A tryptophan on a surface loop is the landmark of this site on TPD1 protein homolog 1-like, a protein from Pentapetalae plants. Around it lie further loops and a short stretch of strand carrying an arginine, an isoleucine and a tyrosine. The binder is a 65-residue minibinder with three helices. All structures and effects described here come from computer prediction, and none has been confirmed by experiment.

Target sequence: MNRIGGECSKDDVAIYQGPTEPLPDGVPTYTVQILNVCASDCSISDIHVSCGWFSSARLVNPSVFRRIYYDDCLVNDGNALGPGDGISFQYANSFPYPLSVSAVSC

Starting binder: QKPSKAYKFLIELEKLQKQTMEDIKNGKASVKKIEKAFDKLAKKYPDLVDEDFKLDLKILKEMAQ

Here is the predicted structure of the unmutated complex.
Amino acid sequence: MNRIGGECSKDDVAIYQGPTEPLPDGVPTYTVQILNVCASDCSISDIHVSCGWFSSARLVNPSVFRRIYYDDCLVNDGNALGPGDGISFQYANSFPYPLSVSAVSC
Amino acid sequence: QKPSKAYKFLIELEKLQKQTMEDIKNGKASVKKIEKAFDKLAKKYPDLVDEDFKLDLKILKEMAQ
């Protein structure tokens, strides 16, 4: 489907999550990568992620990723990710949160 | 090794969040009960009460109304 420049969708943002080395006290940790994977020159902003009651025993930089309401986390403080850009962070909890993109702005 | 205080707090908070959501779903929650449960947890871990804790309380009270 043809789109005018600047068009994008939630499917143009990819989330990768995997376990990483636990903290010294044995608390599990997870690394998250959130990437703009748009095949065109999409700049994607106001990226929101469904994240439940997202919490971490270690600080996650709030300008990178923070929960702003139940099941609503804000990526990159709402700032745009250019083509091929992304953010990465680690969090610590007993389980990995299911994370999925819920909203974007193009 | 023993879990950190922060991790123990997180586990207890998660249990409280899940129980409160279930109580709301089943029509068994009230604002007063939610405040009492959160206050009990806050007294156990006073140094770990932060803006996320306060936001959770606010949200759950709103859901229970």
């Amino acid at each position: 489907m043809n789109r005018i420049g600047g068009e994008c969708s939630k499917d143009d943002v990819a989330i990768y999550q995997g376990p990483t080395e636990p903290l010294p006290d044995g608390v599990p940790t997870y690394t998250v990568q959130i990437l703009n994977v748009c095949a065109s020159d999409c700049s994607i902003s106001d990226i929101h992620v469904s994240c439940g009651w997202f919490s971490s025993a270690r600080l996650v930089n709030p300008s990178v990723f923070r929960r702003i309401y139940y099941d609503d986390c804000l990526v990159n403080d709402g700032n745009a990710l250019g083509p091929g850009d992304g953010i990465s962070f680690q969090y610590a909890n007993s389980f990995p949160y299911p994370l999925s993109v819920s909203a974007v702005s193009c | 090794q023993k879990p950190s205080k922060a991790y123990k707090f997180l586990i207890e908070l998660e249990k409280l969040q899940k129980q409160t959501m279930e109580d709301i779903k089943n029509g068994k929650a009230s604002v007063k009960k939610i405040e009492k449960a959160f206050d009990k947890l806050a007294k156990k871990y006073p140094d770990l009460v932060d803006e996320d804790f306060k936001l959770d309380l606010k949200i759950l009270k709103e859901m229970a109304q």

The landmark is the target's Trp53, which the starting binder surrounds with Gln17 and Met21 from its first helix and Asp56, Ile59 and Leu60 from its third. Substitutions below are always in the binder, and the residues they contact belong to the target unless stated otherwise. Each trial is built on, and compared with, the best design so far.

In the first trial, Ile59 to Asn is predicted to diminish binding. Ile59 rests against Trp53, Tyr69 and Tyr70, whereas the variant has no reliable docked position. A small polar amide is probably a poor partner for these aromatic rings.

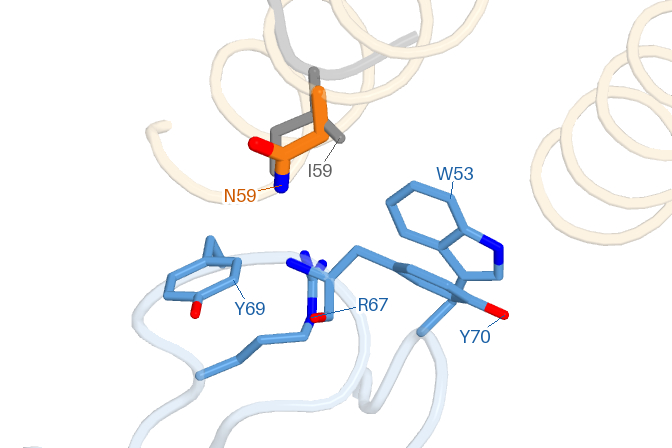
Ile59 to Asn near Trp53, Tyr69 and Tyr70, with the old side chain gray, the new one orange and target residues blue. Here and below, any dashes link polar atoms that lie close in one sampled model; the discussion ignores those that don't recur across predictions.

Gln17 to Val with Ile59 to Leu ranks far lower. Both original residues touch Trp53, and the complex can no longer be modelled with confidence. Leucine keeps the hydrophobic character of position 59, so shape may matter there, although Val17 could equally be responsible.

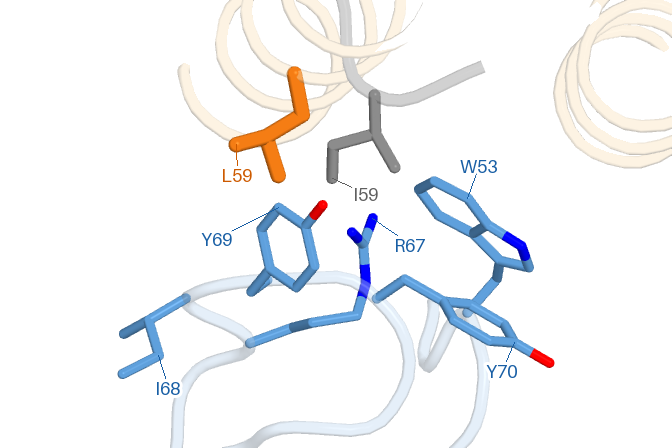
Ile59 to Leu beside Trp53, Arg67, Tyr69 and Tyr70.

With Pro3 to Tyr and Leu55 to Met, the modelled interface improves greatly. Pro3, in the binder's opening loop, only grazes Asp25, while Tyr3 lies against Val27. On the third helix, Leu55 hardly reaches the target's strand, but Met55 settles onto Arg67 and Ile68. Both longer side chains appear to close gaps, and the pair is carried forward.

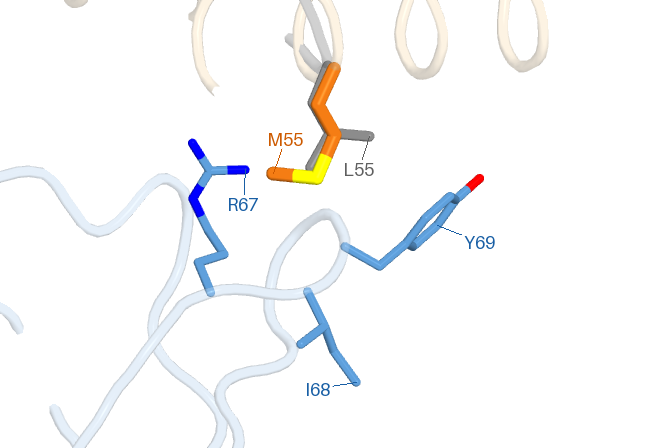
Leu55 to Met beside Arg67, Ile68 and Tyr69.

Gln17 to Asn together with Met63 to Ile ranks higher. The shorter amide still touches Trp53, while Ile63 gives up methionine's contact with Tyr70 and merely brushes Tyr69. The binder's Glu14 gains packing against Tyr97 and loses a hydrogen bond to Asn93. These shifts do not single out a cause, and both substitutions are kept.

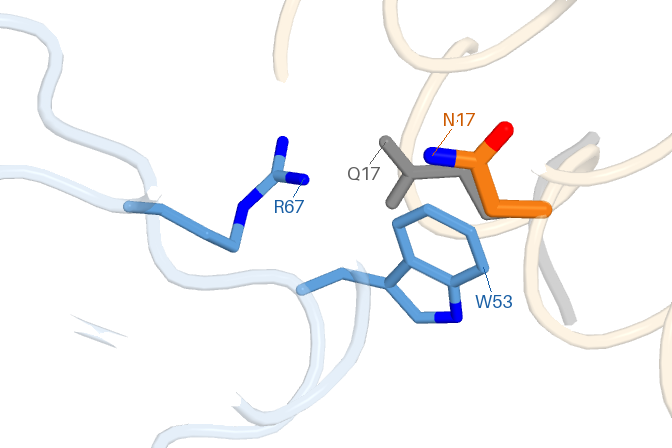
Gln17 to Asn near Trp53 and Arg67.

Val31 to Ala leaves the modelled interface about as good as before. Neither side chain at this second-helix position makes lasting contact with the target. The binder's Glu14 picks up Trp53 and its Glu62 hydrogen-bonds to Tyr69, without evident benefit. Val31 stays.

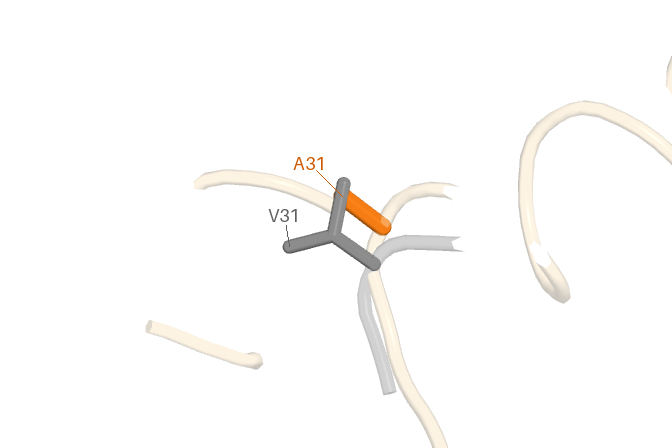
Val31 to Ala, with no target residue close enough to be drawn.

Met55 to Gln is predicted to diminish binding sharply. The packing on Arg67 and Ile68 disappears. Glutamine is of similar length, which suggests that reach alone is insufficient and that this patch favors a nonpolar tip.

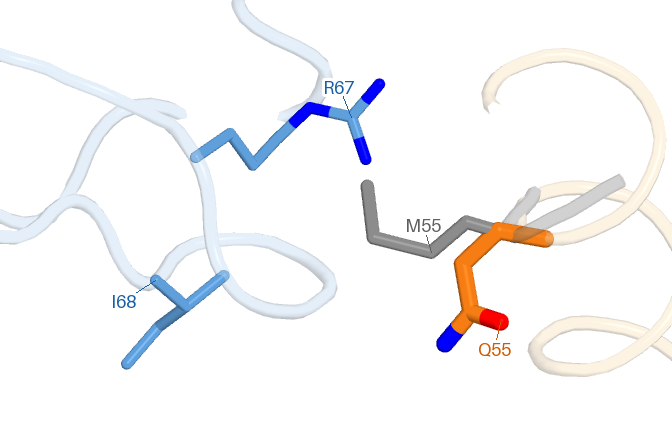
Met55 to Gln beside Arg67 and Ile68.

Under Leu10 to Glu and Asp56 to Trp, the modelled interface deteriorates severely, leaving no trustworthy pose. Leu10, on the first helix, normally covers Ser55, Ser56 and Ala57, where a charge could be costly to bury. Asp56 touches Trp53 and forms a salt bridge with Arg67, which tryptophan cannot do. Either change could account for the result.

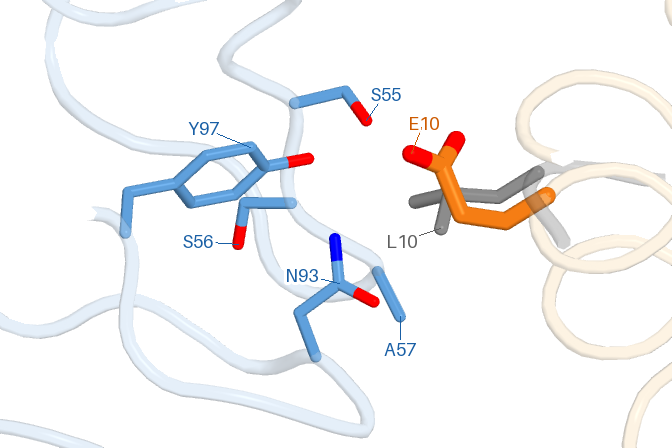
Leu10 to Glu near Ser55, Ser56 and Ala57, with the variant laid onto the earlier design's pose.

Combining Leu10 to Gln with Asn17 to Gln ranks far lower. Gln10 leaves the Ser55 to Ala57 patch and hydrogen-bonds to Ala92, Asn93 and Ser94, while Gln17 still touches Trp53. The binder also loses the contact of Tyr3 with Val27 and the hydrogen bond from Glu14 to Tyr97. The new polar bonds seem not to repay these losses, though the two substitutions cannot be separated.

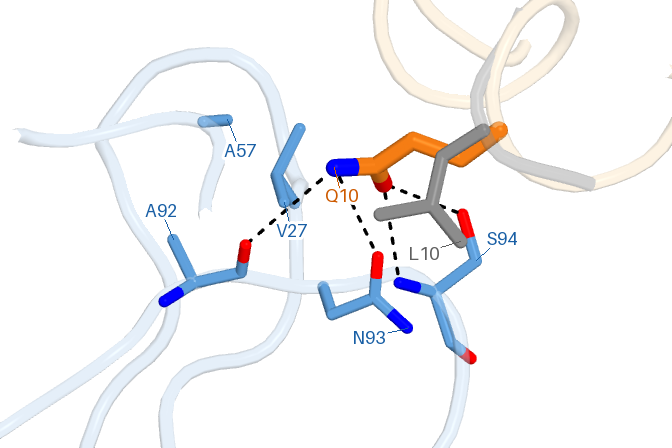
Leu10 to Gln near Ala57, Ala92, Asn93 and Ser94, with the old binder laid onto the new pose.

Lys54 to Tyr is predicted to boost binding, and it is carried forward. Neither residue at this third-helix position holds a steady contact with the target. The binder's Glu14 gains Trp53 and its Glu62 bonds to Tyr69, but the same contacts appeared with Ala31 to no advantage, so they do not explain the gain.

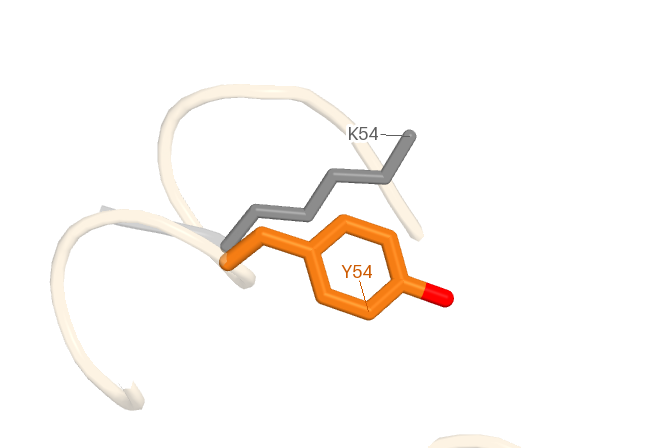
Lys54 to Tyr, with no target residue close enough to be drawn.

The modelled interface deteriorates with Gln1 to His and Lys5 to Glu. His1 reaches Asp25, which Gln1 does not, and position 5 stays off the target. The binder's Tyr7 gains Pro28, but its Glu14 loses Trp53 and its Glu62 loses the bond to Tyr69. Any effect of the charge reversal is probably indirect.

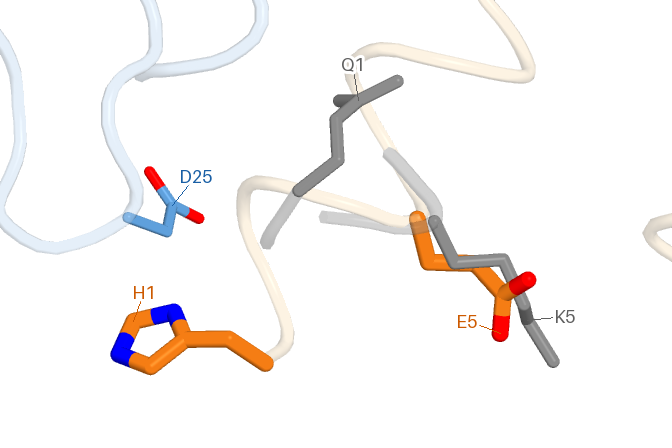
Gln1 to His and Lys5 to Glu, shown with Asp25 and the old binder laid onto the new pose.

Leu10 to Phe plus Leu60 to Phe ranks much lower, and the binder's placement becomes uncertain. The leucines fit against the Ser55 to Ala57 loop and Trp53, respectively. A rigid ring may be too bulky at one or both positions.

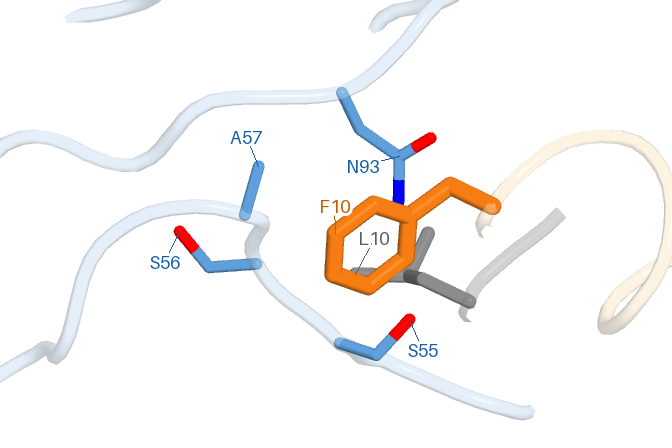
Leu10 to Phe beside Ser55, Ser56, Ala57 and Asn93.

Glu14 to Lys is predicted to diminish binding greatly. On the first helix, Glu14 lies against Trp53, Phe95 and Tyr97 and hydrogen-bonds to Tyr97. Lysine bonds to Asn93 and Tyr97 but loses the aromatic packing, and the binder's Leu10 slips off Ser55 and Ser56. Hydrogen bonding alone seems unable to hold this region in place.

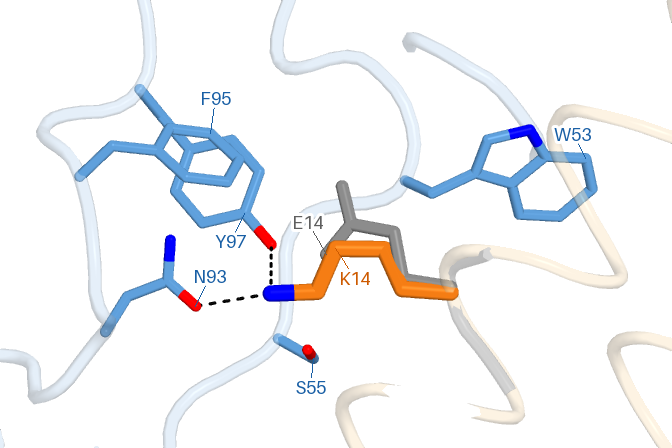
Glu14 to Lys among Trp53, Asn93, Phe95 and Tyr97.

Asn17 to Met with Ile59 to Pro ranks far lower and yields no dependable pose. Both original residues contact Trp53, and Ile59 also meets Tyr69. Proline lacks a backbone amide hydrogen and may distort the third helix, but a contribution from Met17 cannot be excluded.

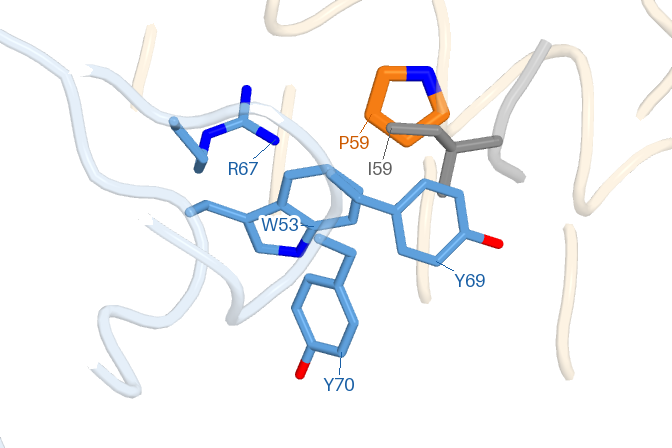
Ile59 to Pro near Trp53, Arg67, Tyr69 and Tyr70.

Pairing Gln1 to His with Val31 to Ala leaves the ranking essentially unchanged, and neither is adopted. His1 only skims Asp25, Ala31 remains away from the target, and the binder's Ile63 picks up Tyr70. This hints that the earlier decline with His1 owed more to Glu5.

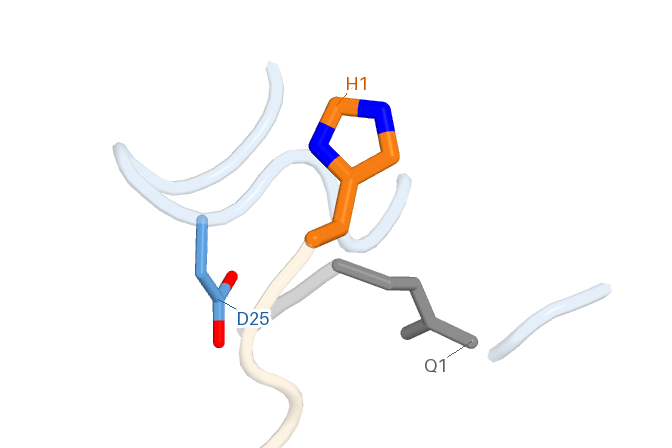
Gln1 to His beside Asp25.

With Glu14 to Asp, the modelled interface deteriorates markedly. Aspartate keeps the charge but is one carbon shorter. It scarcely reaches Trp53 and Tyr97, and both the Phe95 contact and the hydrogen bond are gone. Taken with the lysine trial, this suggests that the position needs an acid of the right length.

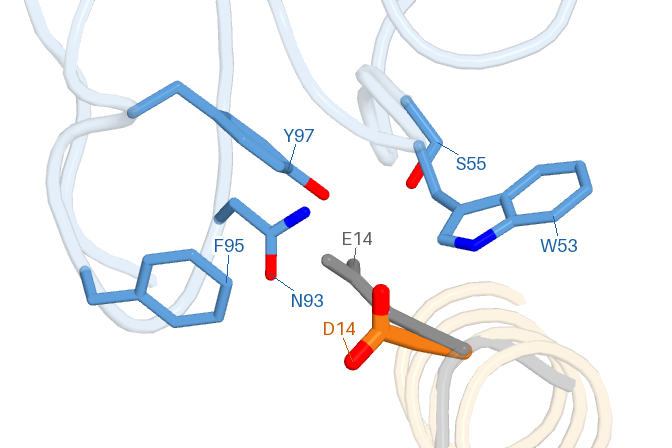
Glu14 to Asp among Trp53, Phe95 and Tyr97.

Asp56 to Trp, this time alone, ranks far lower. The variant has no confident placement, so this substitution is enough to unsettle the modelled complex. Losing the salt bridge to Arg67 and crowding Trp53 are both plausible reasons.

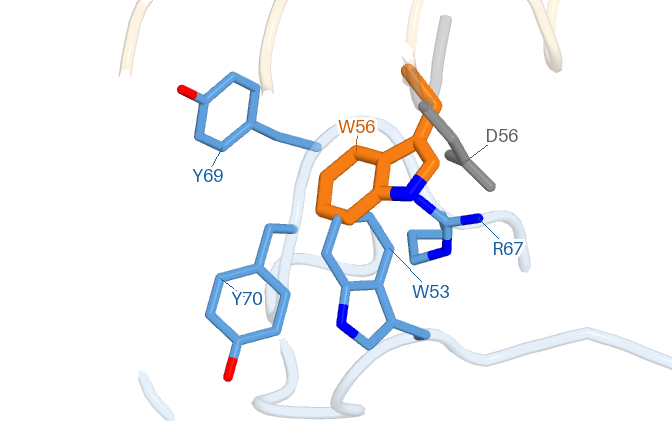
Asp56 to Trp near Trp53 and Arg67, with the variant laid onto the earlier design's pose.

Ser4 to Thr and Leu10 to Ile make little difference to predicted binding and are not kept. Thr4 hydrogen-bonds to Asp25, which Ser4 hardly touches. Ile10 preserves the packing on Ser55, Ser56 and Ala57 and adds Asn93, so a similar aliphatic side chain appears acceptable. Elsewhere, the binder's Tyr3 trades Val27 for Leu23 and Arg58, and its Glu62 releases Tyr69.

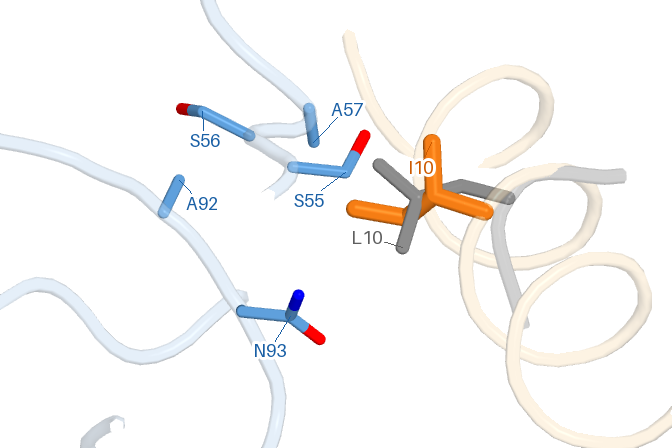
Leu10 to Ile beside Ser55, Ser56, Ala57 and Asn93.

Lys18 to Leu with Asp56 to Met is predicted to diminish binding severely, and no reliable pose remains. Lys18, on the first helix, is only at the fringe of Trp53 and Phe95. The removal of the salt bridge to Arg67 is the likelier cause, as in the Trp56 variants, though it is not isolated here.

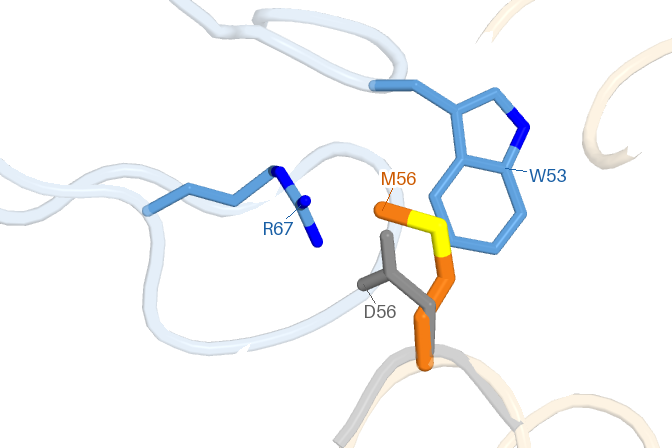
Asp56 to Met near Trp53 and Arg67, with the variant laid onto the earlier design's pose.

Tyr7 to Leu with Met21 to Phe ranks about level and is not adopted. Leu7 keeps Val27 and replaces tyrosine's hydrogen bond to the Ser94 backbone with packing on Asn93 and Ser94. Phe21 retains Tyr70 but loses Trp53. The binder's Tyr3 gains contacts, while its Glu14 and Glu62 lose some, so the changes may offset one another.

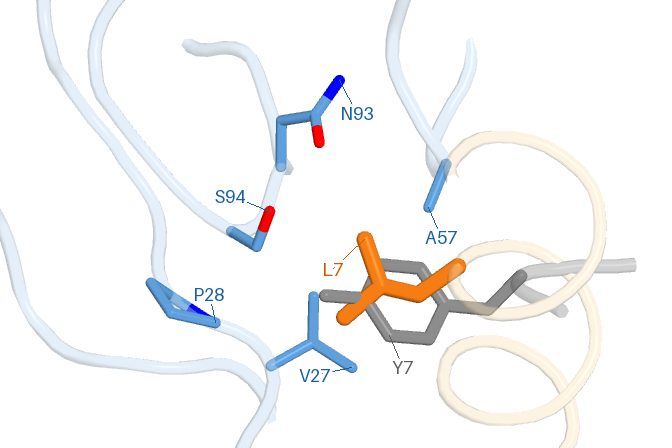
Tyr7 to Leu near Val27, Asn93 and Ser94.

The best design overall is the one reached with Lys54 to Tyr, which also carries Pro3 to Tyr, Gln17 to Asn, Leu55 to Met and Met63 to Ile. It ranks far higher than the starting binder, and its interface is predicted with confidence.

Final binder: QKYSKAYKFLIELEKLNKQTMEDIKNGKASVKKIEKAFDKLAKKYPDLVDEDFYMDLKILKEIAQ

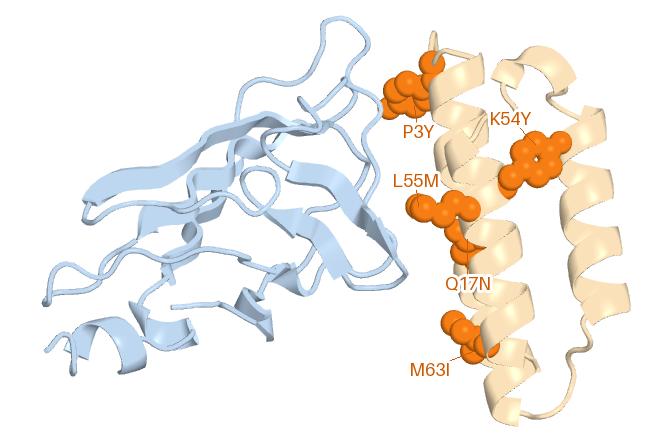
The final complex, with the target pale blue, the binder pale orange and the side chains that differ from the start as orange spheres.

The predictions favor a binder that encloses the target's Trp53 between two helices, using Glu14, Asn17, Met21, Asp56, Ile59 and Leu60. Two of these are best kept acidic: Glu14 to reach Phe95 and Tyr97, and Asp56 to pair with Arg67. Nonpolar side chains of suitable shape supply much of the rest, with isoleucine at 59 against Tyr69, methionine at 55 against Arg67, and leucine or isoleucine at 10 over Ser55 to Ala57. At the edge, Tyr3 and Tyr7 cover Val27, and some variation is tolerated at positions 1, 4, 7 and 21.

The models disfavor polar replacements at 55 and 59, a shortened or positive side chain at 14, and loss of the acid at 56. Polar residues at 10 and aromatic rings at 10 and 60 also fare badly, though they appear only in paired substitutions. Extra hydrogen bonds at the expense of close packing bring no predicted gain.